# Shaping an antibody against a bacterial lyase

The target is a bacterial dimethylsulfonioproprionate lyase family protein.

Target sequence: MKKDIKYSVEVKDGYAFKGVGGLVIRTIHPEVNGSDQLGMGVVYMYPGEELPPHSHFNEEAYFILSGEGYMTVDDEEIELKKNLSVYMPAESVHYTKNTGNEPLIFICALSPAPIAK

Starting antibody Fv, numbered sequentially along each chain: VH: QVQLQESGPGLVKPSETLSLTCTVSGGSMRGWTFSWIRQPPGKGLEWIGYINSDGNTNYNPSLKSRVTISVDTAKNQFSLNLNSVTAADTAVYYCAREVGRISNDIFIRNILDVWGQGTPVTVSS VL: DIVMTQSPLSLPVTPGEPASMSCRSSQSLLFSDDIYVLDWYLQKPGQSPQLLIYLASNRYSGVSDRFSGSGSGTNFTLKISRVEAEDVGVYYCMQYRQLPLTFGPGTKVDIK

Folding the sequences together gives this model.
């Protein structure tokens, strides 16, 4: 019997890795907390870092915790600021850049959870 | 919606330089990579090279000695110069935009999702 | 350079019938796991190429489910389950596993 679900995970206990656009700390994921479909983590993009234009099967959302940035989602331009939510439909093409002088910090959530390494 | 449009002379004399411009409309060049591709009459497609909005380029080795690709982000344009042309350079020239994919936490350079209409160029005396 | 070949070079079809074509690369297109950096483009008469299939088997947005891609390693197949008149054109495979990007010579699909 395996029912090892963690209902809460602190960022310090998440799975950290250097992602394409910055430091990713995965907290909600099948391999981290035992979630089924939902993925969530925190992303730290340092000044000048970017996620190049790309797509994936997952729908995705960001919530901006701090910093400044620029995004496009299917060619719609978005200026990132604290407390902004951004939705990326499945297969949308999106691009993200830290345009400020401080870290751009945001929550990312995906469904289904991304396939790890 | 983003659109790409090639422009330039349709006729170029042998030994001269072919100069083309691709104009991006309906969107920004920020963060994007763009390619030039050509197609000789009745033949297949040949990749010429790419440029990103920071000016970093990569060229097909078969053309590298004659090719320069440049970008002007203020005009939302990128350009192709092909030196010392011959009849073999007669083709339709396309510009295209690149999109990657993230899978298994890895970025994969992959597809040309938006293409221009193409502009025919003839090299002839 | 990775050399791409396609077979057949000419494919006459009858509307309503299935069609199949092949693409072969001189080197494996495997990037990692089961990801192959092989795409299929259709160039309809008088038009620029348009993307159909990416990473061997994924349909691009807006592409009919009549199109499917498969394959691995160096051998790839594009299938049309039921050909329509609008499917006429030249089908190119392209690899982006390494630079330079290279295209196959194309399979020209025509109505019989």
């Amino acid at each position: 019997m395996k029912k090892d679900i963690k209902y809460s995970v602190e960022v310090k206990d998440g799975y950290a890795f250097k992602g394409v656009g910055g430091l990713v700390i995965r907290t909600i994921h099948p391999e981290v907390n035992g979630s089924d479909q939902l993925g969530m983590g925190v992303v730290y993009m340092y000044p000048g870092e970017e996620l190049p234009p790309h797509s994936h099967f997952n729908e995705e959302a960001y919530f901006i915790l701090s910093g400044e940035g620029y995004m496009t989602v299917d060619d719609e331009e978005i200026e990132l600021k604290k407390n902004l939510s951004v939705y990326m439909p499945a297969e949308s093409v999106h691009y993200t850049k830290n345009t400020g002088n401080e870290p751009l910090i945001f929550i990312c959530a995906l469904s289904p959870a991304p396939i790890a390494k | 919606q983003v659109q790409l449009q090639e422009s330039g002379p349709g006729l170029v004399k042998p030994s001269e330089t072919l100069s083309l411009t691709c104009t991006v409309s309906g969107g920004s060049m920020r963060g994007w990579t763009f390619s030039w591709i050509r197609q000789p009459p009745g033949k297949g497609l040949e990749w010429i090279g790419y440029i990103n909005s920071d000016g970093n380029t990569n060229y097909n080795p078969s053309l590298k000695s004659r090719v320069t690709i440049s970008v002007d982000t203020a005009k939302n344009q990128f350009s192709l110069n092909l030196n010392s042309v011959t009849a073999a350079d007669t083709a339709v020239y396309y510009c295209a935009r690149e999109v990657g994919r993230i899978s298994n936490d890895i970025f994969i350079r992959n597809i040309l999702d938006v293409w221009g209409q193409g502009t025919p160029v003839t090299v002839s005396s | 350079d990775i050399v791409m070949t396609q077979s057949p070079l000419s494919l006459p079809v009858t509307p309503g019938e299935p069609a199949s074509m092949s693409c072969r690369s001189s080197q494996s297109l495997l990037f990692s796991d089961d990801i192959y950096v092989l795409d299929w483009y259709l160039q309809k008469p008088g038009q620029s190429p348009q993307l159909l299939i990416y990473l061997a088997s994924n349909r691009y947005s807006g592409v009919s489910d009549r199109f499917s891609g498969s394959g691995s390693g160096t051998n790839f197949t594009l299938k049309i389950s039921r050909v329509e008149a609008e499917d006429v054109g030249v089908y190119y495979c392209m690899q982006y596993r390494q630079l330079p990007l290279t295209f196959g010579p194309g399979t020209k699909v025509d109505i019989k």

Nothing here is measured; every structure and outcome is a computed prediction.

## The heavy-chain loops

What happens with four heavy-chain substitutions: S to T at position 28, R to I at 30, R to Y at 101 and N to G at 110? In CDR-H1, S28 grazes target Y70 and E77, and R30 rests on target Y70. In CDR-H3, R101 meets target H56 and salt-bridges E91, while N110 has no steady partner.

The variant comes out ahead in the prediction and becomes the incumbent, the base for further substitutions. Heavy-chain I30 lies against target Y95, and Y101 against target S55 and H56. Uncharged packing may suit these patches, but no substitution can be credited individually.

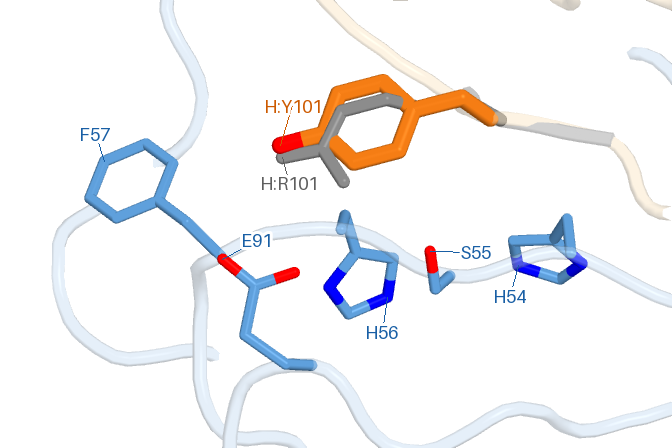
Heavy-chain R to Y at 101 near target S55, H56 and E91, with the old side chain gray, the new orange and target residues blue. Throughout, dashed lines are the polar contacts of just the one model drawn; the text goes by what most predictions agree on, which may be fewer bonds.

Does D to Y at heavy-chain position 113 matter, when this CDR-H3 aspartate has no steady target contact?

It is predicted to be beneficial and is kept. The tyrosine brushes target V93, and heavy-chain I102 gains contact with target V20. A ring plausibly makes a better neighbor for valine than a charge does.

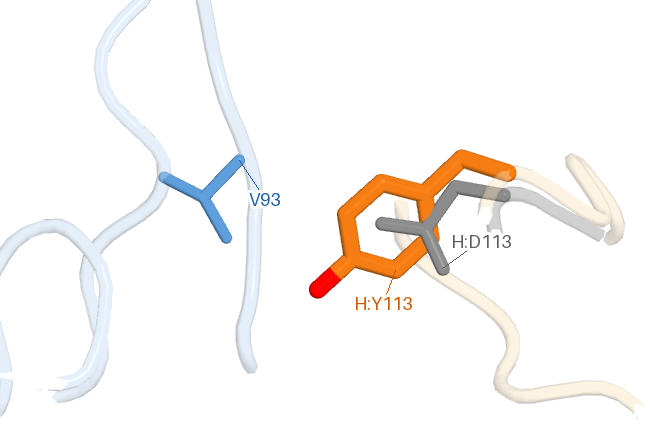
Heavy-chain D to Y at 113 beside target V93.

What about heavy-chain G to Y at position 31, G to E at 100, N to F at 104 and D to T at 105? G31 skims target E50, P53 and Y95, and G100 makes backbone hydrogen bonds with target P53 and S55. N104 grazes target I115 and K117, while D105 touches target F17 and salt-bridges R26.

This variant is far inferior by the score. It cannot be placed reliably, so crowding at the former glycines and loss of the acid are only possible causes.

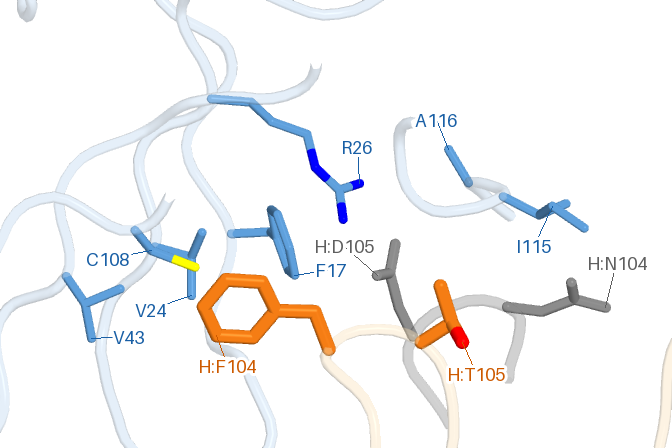
Heavy-chain N to F at 104 and D to T at 105, overlaid on the earlier pose near target F17, R26 and I115.

How do heavy-chain I to T at position 30, Y to L at 101 and I to V at 102 fare? I30 contacts target Y95, and Y101 target S55 and H56. I102 sits against target V20 and H54 and bonds to the S55 backbone.

They are predicted to diminish binding sharply. Heavy-chain L101 makes only glancing contact, and D105 loses target F17 and R26, although N104 gains hydrogen bonds. The smaller side chains may let CDR-H3 settle less favorably.

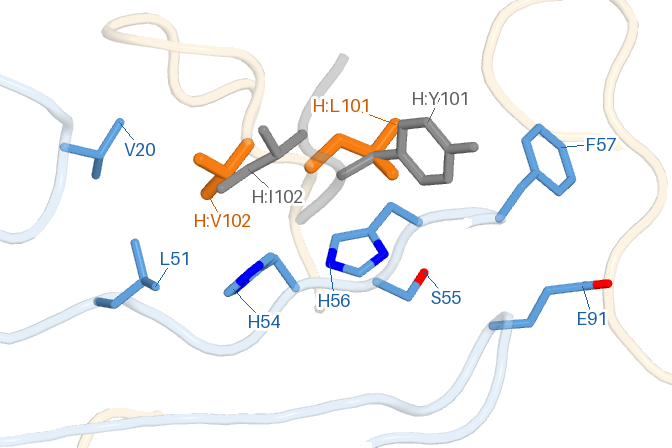
Heavy-chain I to V at 102 and Y to L at 101 near target V20, L51, H54 and S55.

What follows from N to D at heavy-chain position 104, where asparagine only brushes target I115 and K117?

The prediction puts it behind the incumbent. The aspartate reaches target F17, R26 and the V20 backbone, but heavy-chain I30 loses target Y95, and G100 its bond to target S55. A new salt bridge, here to R26, guarantees nothing; the cost of burying charge may outweigh it.

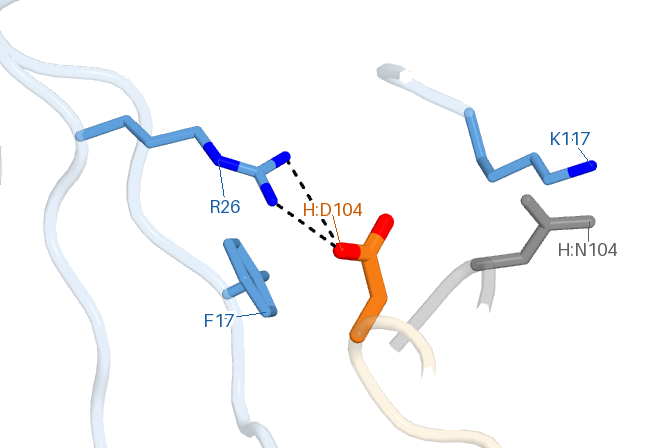
Heavy-chain N to D at 104 near target F17, R26 and K117, with the old binder overlaid on the new pose.

## Around target P53

Heavy-chain W32 lies against target P53 and V93. What does W to I at position 32 do?

It is predicted to be strongly deleterious, and no dependable pose emerges. Aromatic rings stack well on proline, and a branched aliphatic group probably cannot supply that flat face.

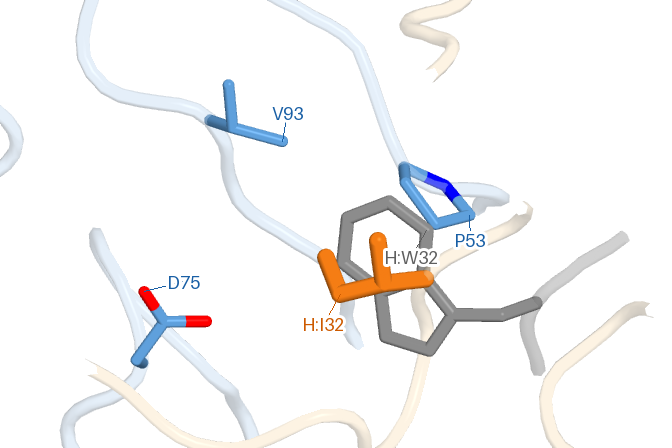
Heavy-chain W to I at 32 near target P53, D75 and V93.

And G to Q at heavy-chain position 100, whose backbone bonds to target P53 and S55?

The variant falls far behind in the prediction, with its placement uncertain. This close backbone approach may need glycine's small size or flexibility.

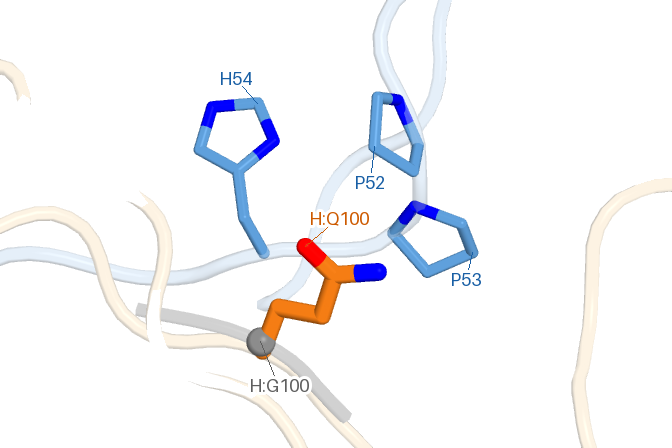
Heavy-chain G to Q at 100 beside target P52, P53 and H54.

What comes of heavy-chain T to R at position 28, Y to N at 101, N to D at 104 and F to Y at 107? T28 skims target Y70, T72 and D75, and Y101 meets target S55 and H56. N104 grazes target I115 and K117, while F107 covers target V20, P52 and H54.

By the score, the result is far inferior. Heavy-chain R28 salt-bridges target E77 and Y107 bonds to the target P53 backbone, but I102 loses its bond to target S55 and I30 leaves target Y95. These mixed changes do not explain so large a drop.

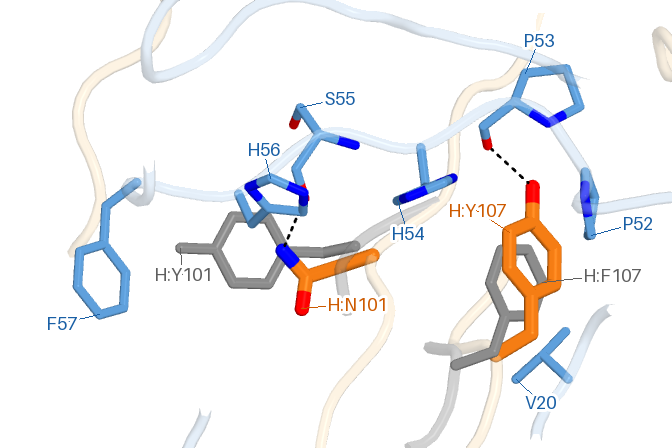
Heavy-chain F to Y at 107 and Y to N at 101 near target V20, P53 and S55.

## Target V93 and the C-terminal tail

Where do heavy-chain W to F at position 32, S to L at 103 and N to M at 104 lead? W32 covers target P53 and V93, S103 has no steady partner, and N104 skims target I115 and K117.

Together they are predicted to boost binding, giving a new incumbent. Heavy-chain F32 keeps both contacts, and L103 meets target I115. M104 lies along target F17, R26, A116 and K117 and bonds to the V20 backbone, while heavy-chain D105 salt-bridges target K117. The broader packing probably outweighs losses that include heavy-chain G100's bond to target S55, though the substitutions cannot be separated.

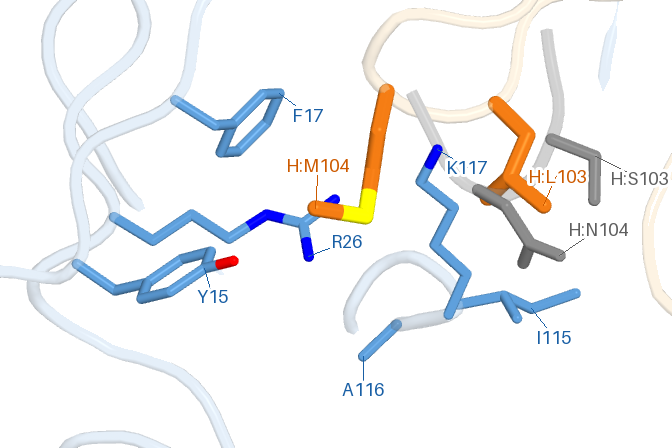
Heavy-chain N to M at 104 and S to L at 103 near target F17, R26 and I115, with the old binder overlaid on the new pose.

In CDR-L1, light-chain D33 lightly touches target K117. What is the effect of D to Y at position 33?

It is predicted to be neutral and is not kept. The ring rests on target K117, but heavy-chain D105 loses its salt bridge there and M104 leaves target R26, suggesting an even trade.

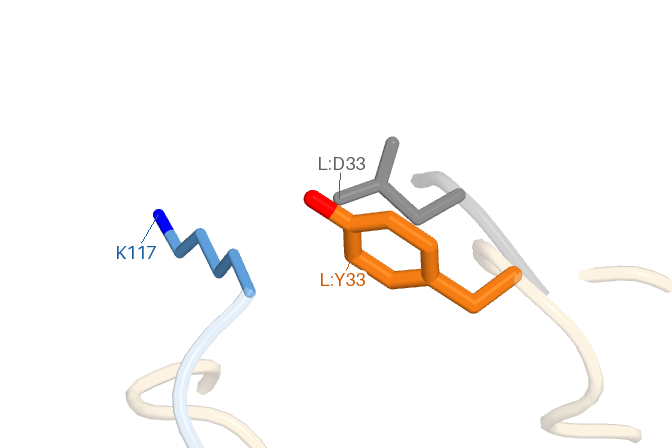
Light-chain D to Y at 33 beside target K117.

How about V to I at heavy-chain position 99, which sits against target H54 and V93?

The variant comes out level in the prediction, so valine stays. Isoleucine keeps both contacts and adds target S55; the extra carbon apparently fits but contributes little.

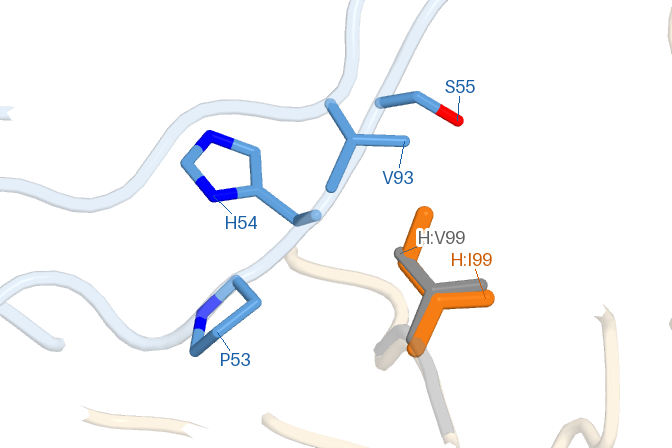
Heavy-chain V to I at 99 near target H54, S55 and V93.

## CDR-H1 alongside CDR-H3

What results from heavy-chain G to A at position 27, F to L at 32, Y to D at 101 and I to Y at 102? G27 grazes target D75, and F32 covers target P53 and V93. Y101 now only brushes target H54, while I102 presses on target V20 and H54.

The set is predicted to be severely deleterious and yields no trustworthy pose. Losing the ring at 32 or crowding at 102 could contribute.

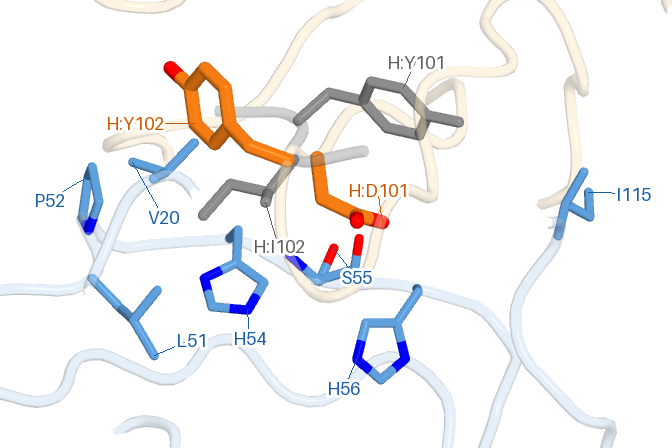
Heavy-chain I to Y at 102 and Y to D at 101 near target V20, L51 and H54.

And G to D at heavy-chain position 27 alone, where glycine just reaches target D75?

The prediction places it far behind. The new acid presses against target D75, which loses its salt bridge to heavy-chain R97 and its hydrogen bond to the heavy-chain T28 backbone. Charge repulsion is the likely cause.

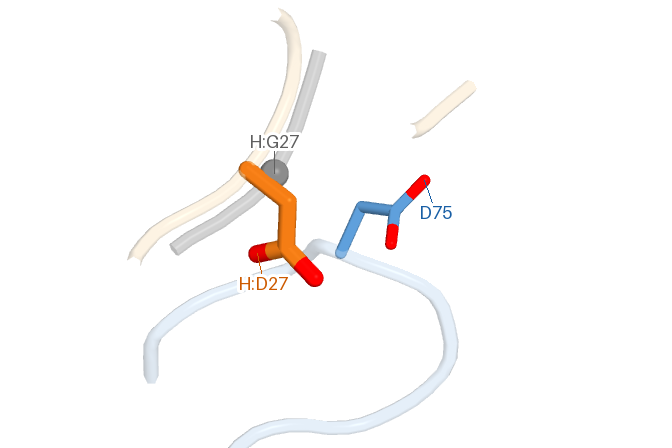
Heavy-chain G to D at 27 beside target D75.

What of heavy-chain F to W at position 32, M to N at 104 and Y to H at 113? F32 meets target P53 and V93, M104 spans target F17, R26 and the tail, and Y113 rests on target V93.

This variant is inferior by the score. The pose shifts: heavy-chain W32 keeps the ring contacts, but N104 rests only on target I115, and H113 merely skims target V93. Thinner packing seems responsible.

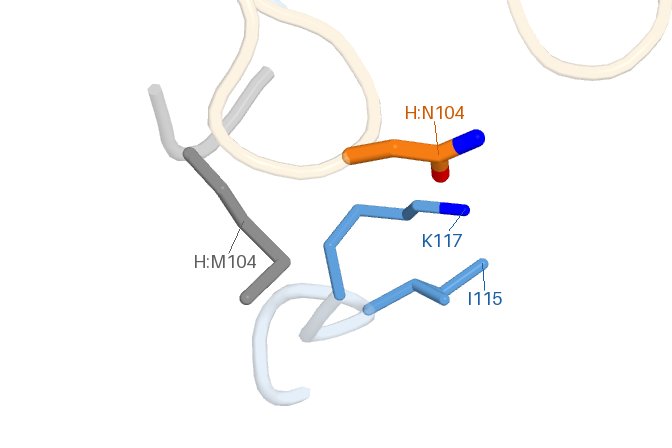
Heavy-chain M to N at 104 near target I115 and K117, with the old binder overlaid on the new pose.

How do heavy-chain F to M at position 32, L to F at 103 and I to T at 106 compare? F32 covers target P53 and V93, L103 meets target I115, and I106 grazes target V20 and K117.

They are predicted to diminish binding. Heavy-chain F103 covers more of the tail, but M32 loses target V93 and M104 loses target R26. That fits a preference for a ring at 32 without proving it.

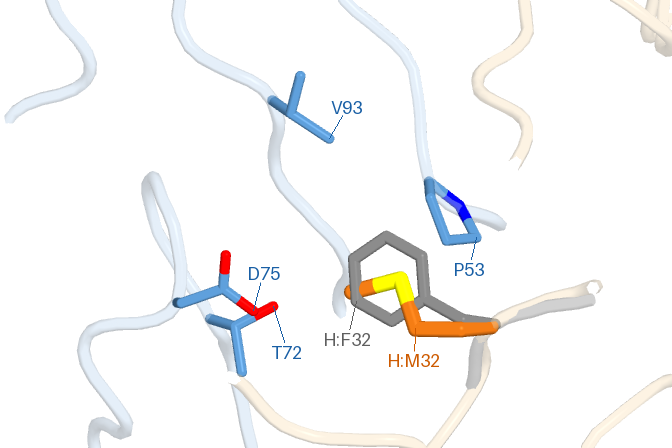
Heavy-chain F to M at 32 near target P53 and V93.

What happens with heavy-chain T to S at position 28, F to W at 32, M to N at 104 and R to K at 109? The T28 backbone bonds to target D75, and F32 covers target P53 and V93. M104 spans target F17, R26 and the tail, while R109 has no steady partner.

The variant comes out behind in the prediction. The pose shifts, heavy-chain N104 meets only target I115, and L103 and D105 lose their tail contacts. Both variants that restore W32 and N104 behave similarly; since W32 keeps its partners, losing methionine is the likelier cause.

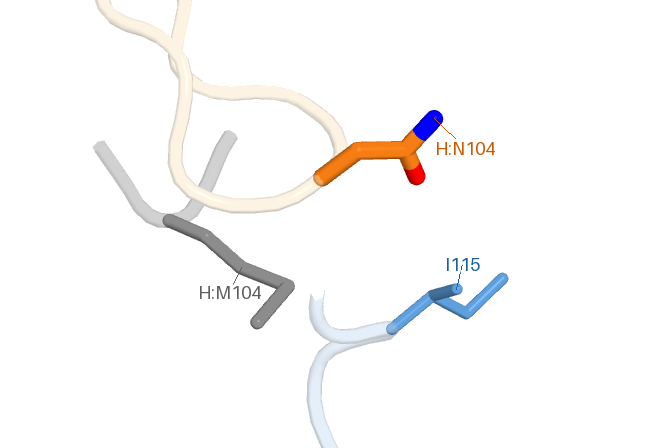
Heavy-chain M to N at 104 beside target I115, with the old binder overlaid on the new pose.

## The whole interface

The best design, far superior to the start by the score, carries heavy-chain T28, I30, F32, Y101, L103, M104, G110 and Y113.

Its sequence: VH: QVQLQESGPGLVKPSETLSLTCTVSGGTMIGFTFSWIRQPPGKGLEWIGYINSDGNTNYNPSLKSRVTISVDTAKNQFSLNLNSVTAADTAVYYCAREVGYILMDIFIRGILYVWGQGTPVTVSS VL: DIVMTQSPLSLPVTPGEPASMSCRSSQSLLFSDDIYVLDWYLQKPGQSPQLLIYLASNRYSGVSDRFSGSGSGTNFTLKISRVEAEDVGVYYCMQYRQLPLTFGPGTKVDIK

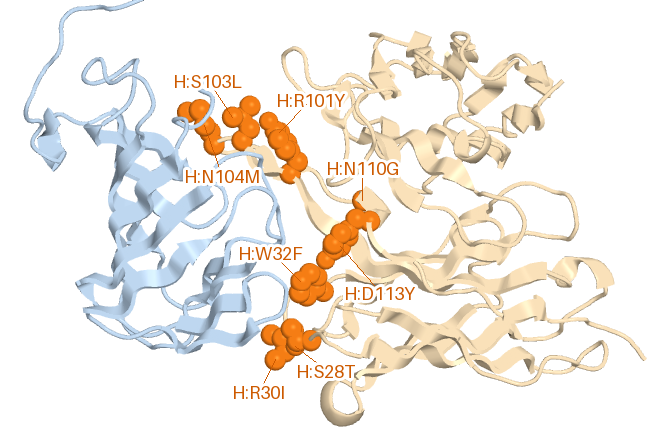
The final complex, with the target pale blue, the binder pale orange and side chains that differ from the start as orange spheres.

The predictions favor an interface carried mainly by the heavy chain, with an aromatic ring at 32 over target P53 and V93, glycine at 100 against the target backbone, and tyrosine at 113 beside target V93. They favor hydrophobic side chains at heavy-chain 99, 102 and 107 around target V20, P52 and H54. Leucine at 103 and methionine at 104 appear to extend that packing to the target's tail and F17, though neither is tested alone.

The modelled salt bridges join heavy-chain R97 to target D75 and heavy-chain D105 to target K117. On the heavy chain, the predictions disfavor an acid at 27 or 104, a nonaromatic residue at 32, and a long side chain at 100.